An arginine at the start of a helix stands out on one face of the target, a response regulator receiver domain-containing protein from Neisseriales. An aspartate and a serine precede it, valine, methionine and leucine follow along the helix, and nearby loops offer a mixture of polar and nonpolar side chains.

The target sequence is: MSKQVLIVDDSRVSRMLARAYLEESRPDWQFFEASCGEDAIALVQKEAIELVTLDVNMPGMSGLAAGEQILRLRPKAQVVVLSANVQSSVRQRAESLGMQFLQKPITESTIARLLELVEGT

The starting design, a helical minibinder of 78 residues, is: LIPELQREIVKIKRLIEASKVQLVGAKRRLRELEEAGAPQAAIDHEREIVTIVEGVIPQYKILLRLAKEMLALARAAQ

The two are predicted to dock like this:
């Protein structure tokens, strides 16, 4: 089943790797990319985005702030935030705002966990 | 692409080294909490940090290998 997925990270290499892992696992999914929170919000207004992956630590608008706005615009969208921060406070904040959390880096195991979260309903 | 990949490789190497330092510190703090008989919640919190950092180091090494492979491919395509 196809999904429309937005990958948000200020690093082009990180986006390429995340996209490559997801495409390998779900070749029928459609991917969009944004390099900042503001561009991600603009894309969500234009496209029927169903899943958003968001890096927490971006220049300008944080991933948590962007994710919160995205959920207001698309309440049925799933937002998964990604953080290199090992402290649980980021996870707790994301979950309290209605988002899911995964620990960076993005590898095959992280993507497997992501698919469990979004496809396990 | 090549300069972006080079910067990412340096960043990943730095993250690996920082994580190794973090792991040493977290293991020491956990040992100290256990020896002092600290509250279980404090011990559990520090044990979780050790577990997370132990898990991310090999994942960063995988990402480093992939970034180096991408760099090699980008150079060959030039």
């Amino acid at each position: 089943m196809s999904k429309q997925v937005l990958i948000v990270d200020d690093s082009r290499v990180s986006r390429m790797l995340a996209r490559a892992y997801l495409e390998e696992s779900r070749p029928d999914w459609q991917f969009f990319e944004a390099s900042c929170g503001e561009d991600a919000i603009a894309l969500v207004q234009k496209e029927a985005i169903e899943l958003v992956t968001l890096d927490v630590n971006m220049p300008g608008m944080s991933g948590l702030a962007a994710g919160e706005q995205i959920l207001r615009l698309r309440p049925k969208a799933q937002v998964v935030v990604l953080s290199a921060n090992v402290q649980s406070s980021v996870r707790q904040r994301a979950e309290s705002l209605g988002m899911q959390f995964l620990q960076k880096p993005i590898t095959e195991s992280t993507i497997a966990r992501l698919l469990e979260l979004v496809e396990g309903t | 692409l090549i300069p972006e990949l080079q910067r990412e490789i340096v960043k990943i190497k730095r993250l690996i080294e920082a994580s190794k330092v973090q792991l040493v510190g977290a293991k020491r703090r956990l040992r100290e909490l256990e020896e002092a008989g600290a509250p279980q919640a404090a011990i559990d919190h520090e044990r979780e940090i050790v577990t997370i950092v132990e898990g991310v180091i090999p994942q960063y090494k995988i990402l480093l290998r992939l970034a180096k492979e991408m760099l090699a491919l980008a150079r060959a395509a030039q």

All structures and effects described here come from computation, and none has been measured in an experiment. Each variant is built on and compared with the best design so far, called the reference. Mutations are always in the binder. The first reference is the starting design, which cannot be placed reliably on the target.

Glu4→Met and Gln22→Ile, both in the first helix, together give a predicted loss. Each exchanges a polar side chain for a nonpolar one, but neither variant nor reference has a dependable binding geometry, so contacts cannot explain the difference. The starting design remains the reference.

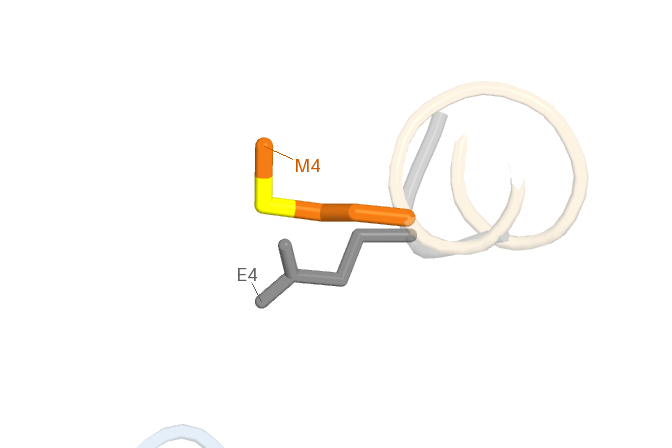
Glu4→Met, with the old binder laid onto the new pose and the old side chain gray and the new one orange; target residues, blue in close-ups, are too distant to appear here. Dashes in these pictures mark polar contacts in a single prediction; the discussion ignores those that don't recur across predictions.

Ile12→Tyr, in the first helix, is expected to enhance affinity greatly. Where the isoleucine had no trustworthy placement, the tyrosine hydrogen-bonds to the target's Ser11 and rests against its Val13. A broad aromatic ring may cover this surface in a way that a short, branched side chain cannot. This variant becomes the reference.

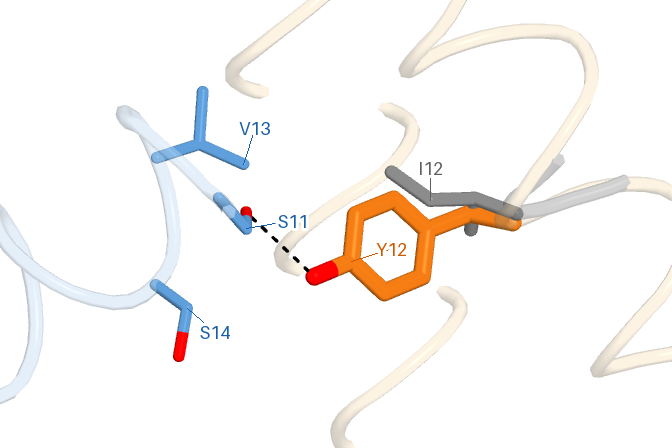
Ile12→Tyr near target Ser11, Val13 and Ser14, with the old binder laid onto the new pose.

Glu8→His, one helical turn earlier, brings a large predicted loss. The glutamate lies against target Ser11 and Arg12, hydrogen-bonding to the serine and to the arginine's backbone. With histidine, the binder's placement becomes uncertain. Backbone NH groups at the start of a helix lack their usual partners, and a carboxylate probably satisfies them much better than an imidazole does.

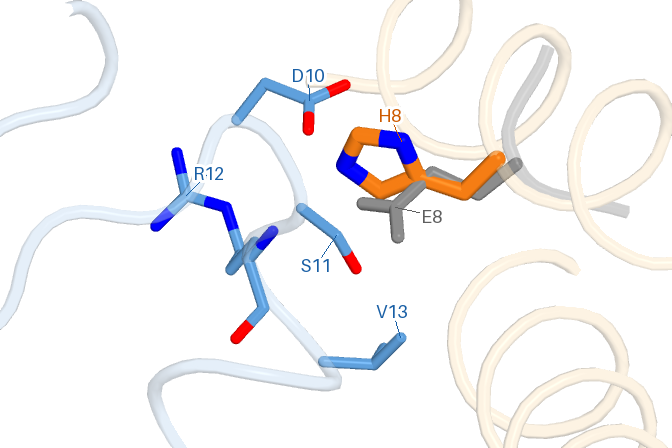
Glu8→His beside target Asp10, Ser11, Arg12 and Val13.

Gly55→Val, in the second helix, is far inferior by the score. Glycine only grazes the target's Pro105, whereas valine presses against it, and binder Tyr12 loses its contact with target Val13. The added bulk may prop the binder away from its seat, trading a local contact for a poorer fit elsewhere.

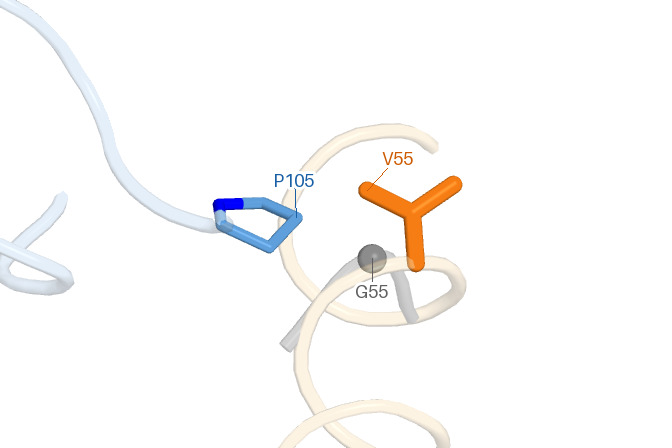
Gly55→Val next to target Pro105.

Leu66→Asp, farther along the second helix, is predicted to diminish binding sharply. Leucine makes a nonpolar contact with target Val13, and the aspartate variant has no reliable docking arrangement. The likely cost is twofold: a hydrophobic contact disappears, and a charge sits beside a side chain that cannot compensate for its loss of water.

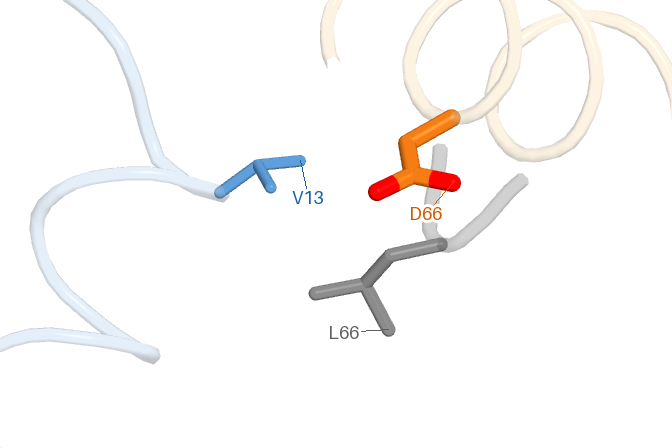
Leu66→Asp next to target Val13.

For Gln59→Leu, also in the second helix, the predicted effect is strongly negative. Glutamine nestles among target Leu17, Pro105 and Ile106 and hydrogen-bonds to the backbone of Ile106. Leucine might seem suited to such nonpolar neighbours, yet it leaves the complex poorly defined. This suggests that the amide's bond to the backbone helps locate the helix.

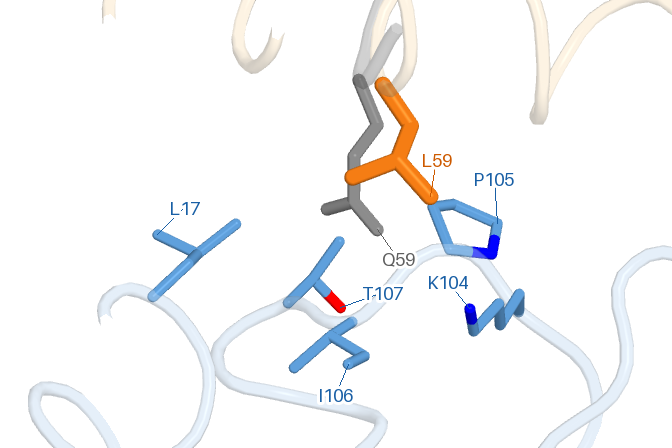
Gln59→Leu, with the variant laid onto the earlier design's pose, among target Leu17, Lys104, Pro105, Ile106 and Thr107.

Val56→Leu, in the second helix, brings a large predicted gain. Valine scarcely reaches the target's loop residues Ala84, Lys104 and Pro105, while leucine settles against all three. Its extra length apparently fills a gap while keeping the contact nonpolar. Leu56 joins Tyr12 in the reference.

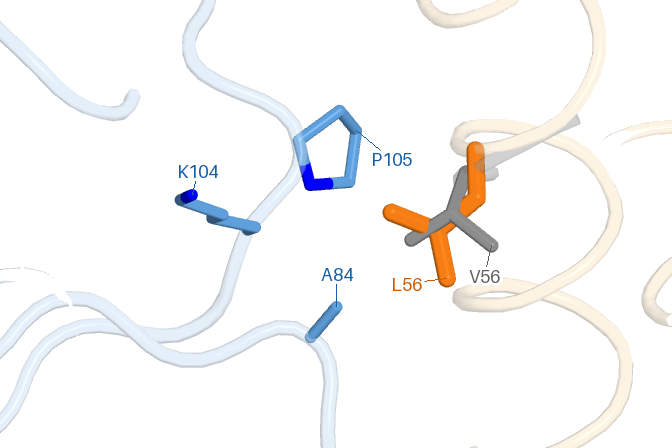
Val56→Leu facing target Ala84, Lys104 and Pro105.

Ile52→Phe, a turn earlier, is expected to reduce affinity substantially. The ring keeps isoleucine's contacts with target Val86 and Gln103 and adds Ala84, and binder Glu8 picks up target Val13. However, binder Leu56 parts from target Lys104, and binder Gln59 no longer sits against target Leu17 and Ile106. Phenylalanine seems too large to fit without displacing its neighbours.

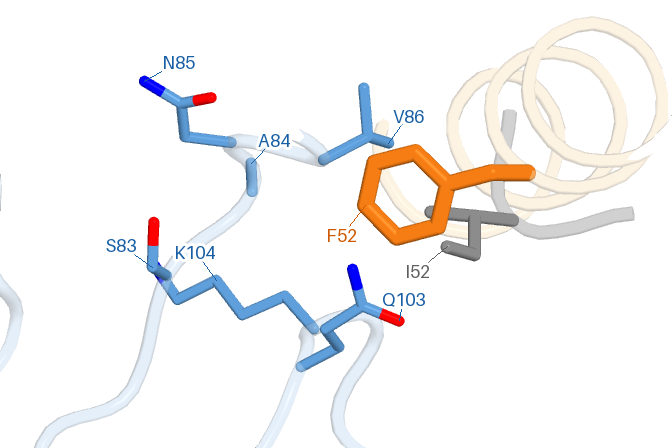
Ile52→Phe among target residues including Ala84, Val86, Gln103 and Lys104.

Combining Gln59→Phe with Leu63→Met in the second helix gives a variant that is inferior by the score. Phenylalanine retains target Leu17, Pro105 and Ile106 as neighbours but cannot make glutamine's backbone hydrogen bond. Methionine, like leucine, touches target Val13 and Leu17. New contacts from binder Glu8 to the target's Val13 backbone and from binder Tyr12 to its Ser11 do not compensate. The missing hydrogen bond is a plausible cause, although the two mutations are not separated.

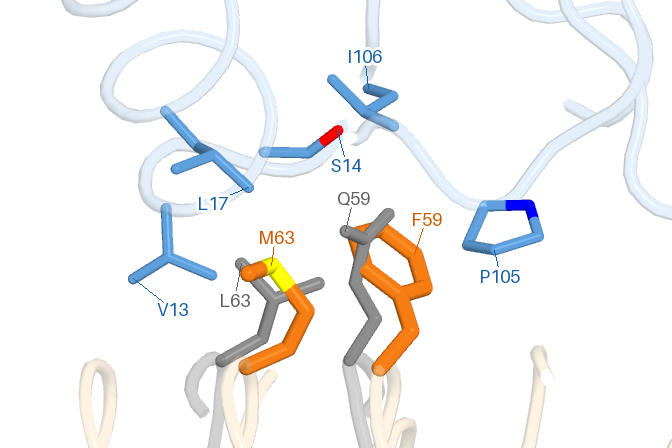
Gln59→Phe and Leu63→Met with target Val13, Ser14, Leu17, Pro105 and Ile106.

Leu56→Gln is predicted to diminish binding markedly. Leucine's packing with target Ala84, Lys104 and Pro105 gives way to hydrogen bonds with the backbones of Ala84 and Lys104. Binder Leu63 gains target Ser14, but binder Gln59 loses its packing with target Leu17 and Ile106. Taken with the valine comparison, this suggests that position 56 needs both reach and nonpolar character. New hydrogen bonds need not repay the cost of removing an amide from water.

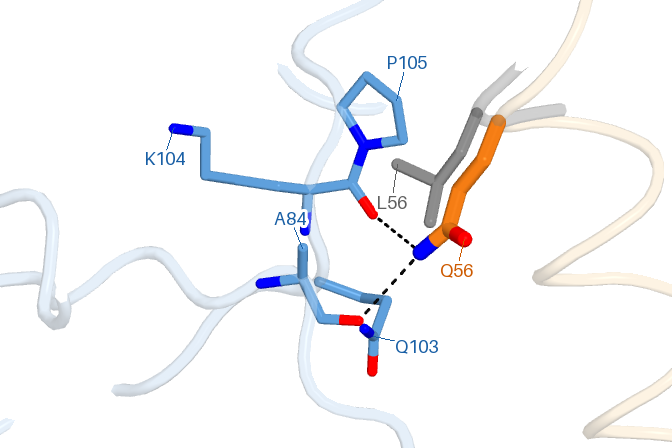
Leu56→Gln facing target Ala84, Gln103, Lys104 and Pro105.

Pro3→Ala, near the start of the first helix, leaves predicted binding essentially unchanged. Neither residue keeps up a contact with the target, which probably accounts for the indifference. The reference retains proline.

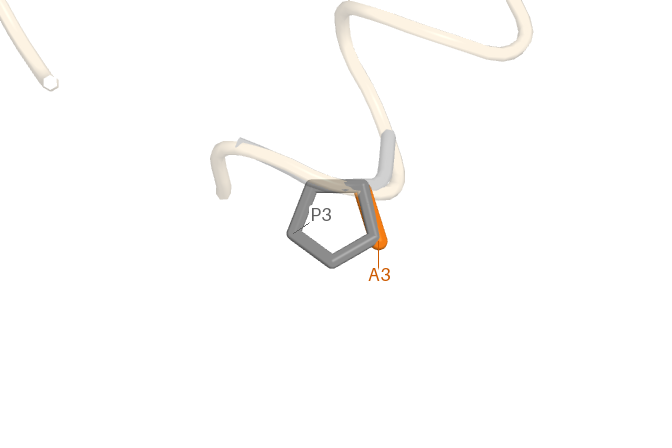
Pro3→Ala, with no target residue near enough to be drawn.

With Glu4→Asp, next door, the predicted effect is about neutral. Glutamate lies along target Arg12 and forms a salt bridge with it, whereas the shorter aspartate only brushes it. Meanwhile binder Glu8 gains a hydrogen bond to the backbone of target Val13. Either that offsets the loss or the salt bridge contributes little, as is common near solvent. Glu4 stays.

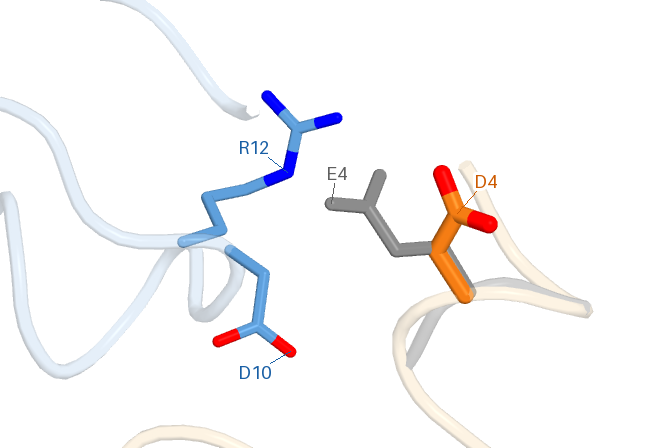
Glu4→Asp near target Asp10 and Arg12.

Leu1→Asp, in the loop at the binder's N terminus, is level with the reference by the score. Leucine's contact with target Arg12 dwindles to a glancing one, and binder Glu4 also loses its packing with that arginine. The new negative charge forms no salt bridge. These peripheral contacts appear to matter little, and the mutation is not kept.

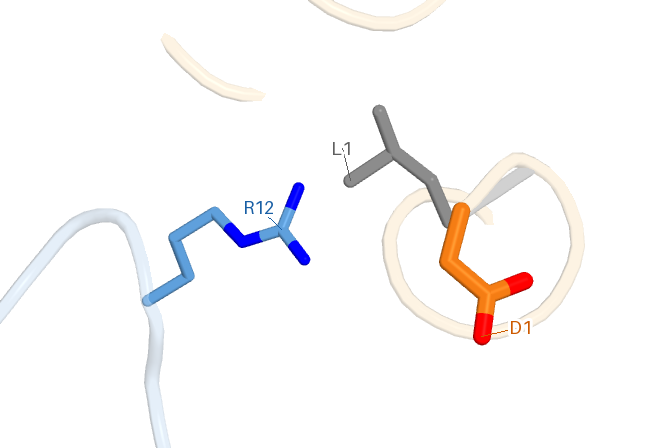
Leu1→Asp beside target Arg12.

Tyr12→Phe is expected to leave affinity about the same. Removing the hydroxyl removes the hydrogen bond to target Ser11, but the ring still meets target Val13, whose backbone gains a hydrogen bond from binder Glu8. The earlier advantage over isoleucine therefore probably comes mainly from the aromatic ring. The reference keeps tyrosine.

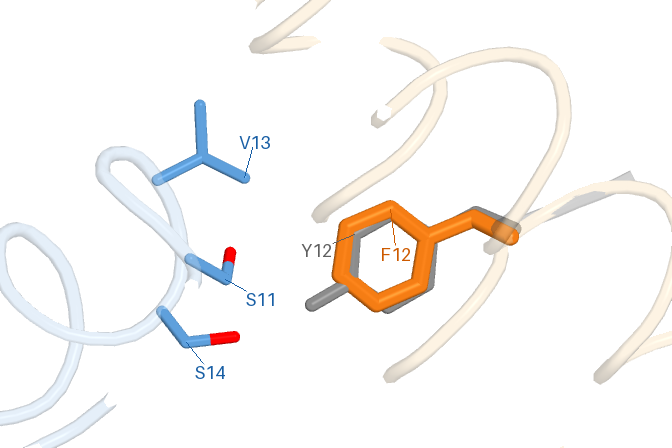
Tyr12→Phe near target Ser11, Val13 and Ser14.

Glu4→Leu with Gln59→Arg, one in each helix, produces a large predicted loss. The pair replaces the side chains that form the salt bridge to target Arg12 and the hydrogen bond to the backbone of target Ile106, and the binder can no longer be positioned with confidence. A long, charged arginine among nonpolar neighbours is a reasonable suspect, but neither mutation is tested alone.

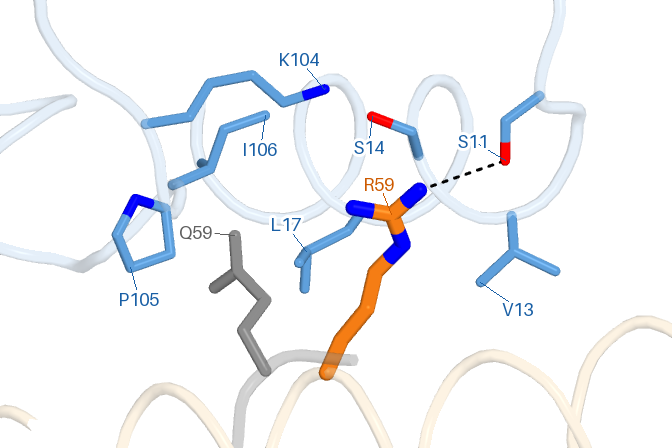
Gln59→Arg among target residues including Val13, Leu17, Pro105 and Ile106.

Val53→Ile, in the second helix, makes no appreciable difference to predicted binding. Both side chains merely skim target Val86, so the added carbon seems to find nothing useful to fill. Valine is retained.

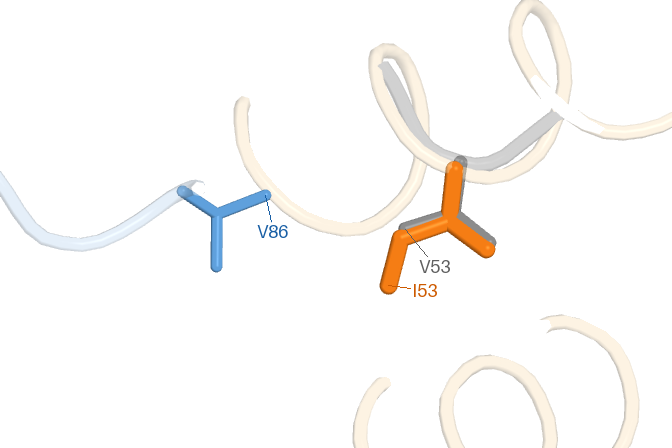
Val53→Ile next to target Val86.

Leu1→Asp together with Met70→Trp, late in the second helix, is expected to reduce affinity. Methionine spans target Arg12 and Met16, while tryptophan meets only Met16. Binder Asp1 hardly reaches the arginine, and binder Glu4 loses both its packing and its salt bridge there. Because Leu1→Asp alone is neutral, the bulky tryptophan is the likelier cause, by itself or in combination.

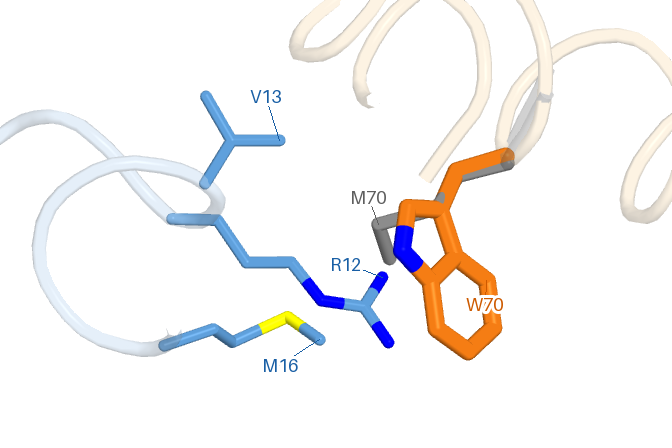
Met70→Trp with target Arg12, Val13 and Met16.

Leu5→Tyr together with Glu8→Asp, both in the first helix, is predicted to boost binding. Leucine has no lasting target contact, whereas tyrosine hydrogen-bonds to target Arg12 and lies against it and Val13. Aspartate preserves glutamate's hydrogen bonds to target Ser11 and the Arg12 backbone, adds one to the Val13 backbone, and shifts its packing from Arg12 to Val13.

Elsewhere, binder Glu4 gains a salt bridge to target Arg15, binder Tyr12 and Ala67 close in on target Ser11 and Val13 respectively, and binder Met70 leaves target Arg12. The pair seems to fit the start of the target helix more snugly, though neither mutation can be credited alone. Both enter the reference.

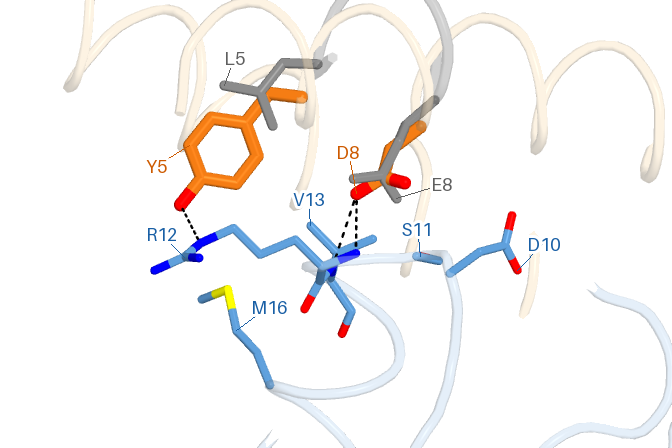
Leu5→Tyr and Glu8→Asp with target Asp10, Ser11, Arg12, Val13 and Met16.

The best design overall carries Leu5→Tyr, Glu8→Asp, Ile12→Tyr and Val56→Leu. It is far superior to the starting design by the score, and its interface is modelled with confidence.

Its sequence is: LIPEYQRDIVKYKRLIEASKVQLVGAKRRLRELEEAGAPQAAIDHEREIVTIVEGLIPQYKILLRLAKEMLALARAAQ

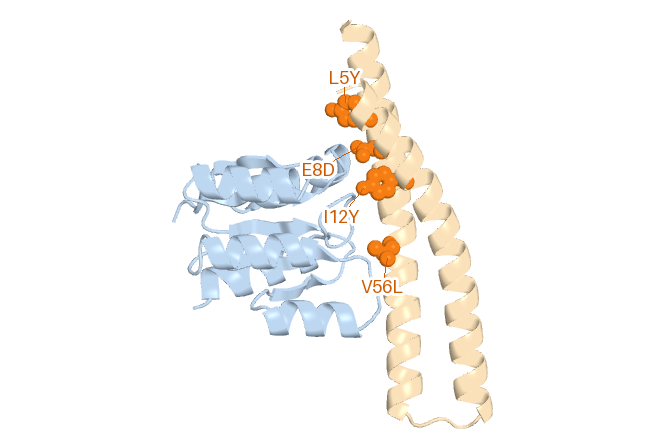
The whole final complex, with the target pale blue, the binder pale orange and the side chains that differ from the start as orange spheres.

Against this target, the predictions favor a binder that holds both the start of the Arg12 helix and the neighbouring loops. On the binder's first helix, that means an aromatic ring at position 12, with the hydroxyl optional, and a carboxylate at 8 facing target Ser11 and the adjacent backbone. The best combination seen pairs Asp8 with Tyr5. Binder Glu4 and Lys11 supply complementary charges, the latter to target Asp10, although position 4 tolerates aspartate and position 11 is untested.

On the second helix, the predictions favor leucine at 56 against target Ala84, Lys104 and Pro105, and glutamine at 59 to bond with the backbone of target Ile106. Nonpolar side chains at binder positions 63, 66, 67 and 70 cover target Val13, Met16 and Leu17, while isoleucines at 49 and 52 meet target Val86.

The predictions disfavor added bulk at binder positions 52 and 55, and probably 70, as well as histidine at 8, a polar side chain at 56 and a negative charge at 66. Every variant that replaces Gln59 is a predicted loss, whereas the single mutations at peripheral positions 1, 3 and 53 make little computed difference.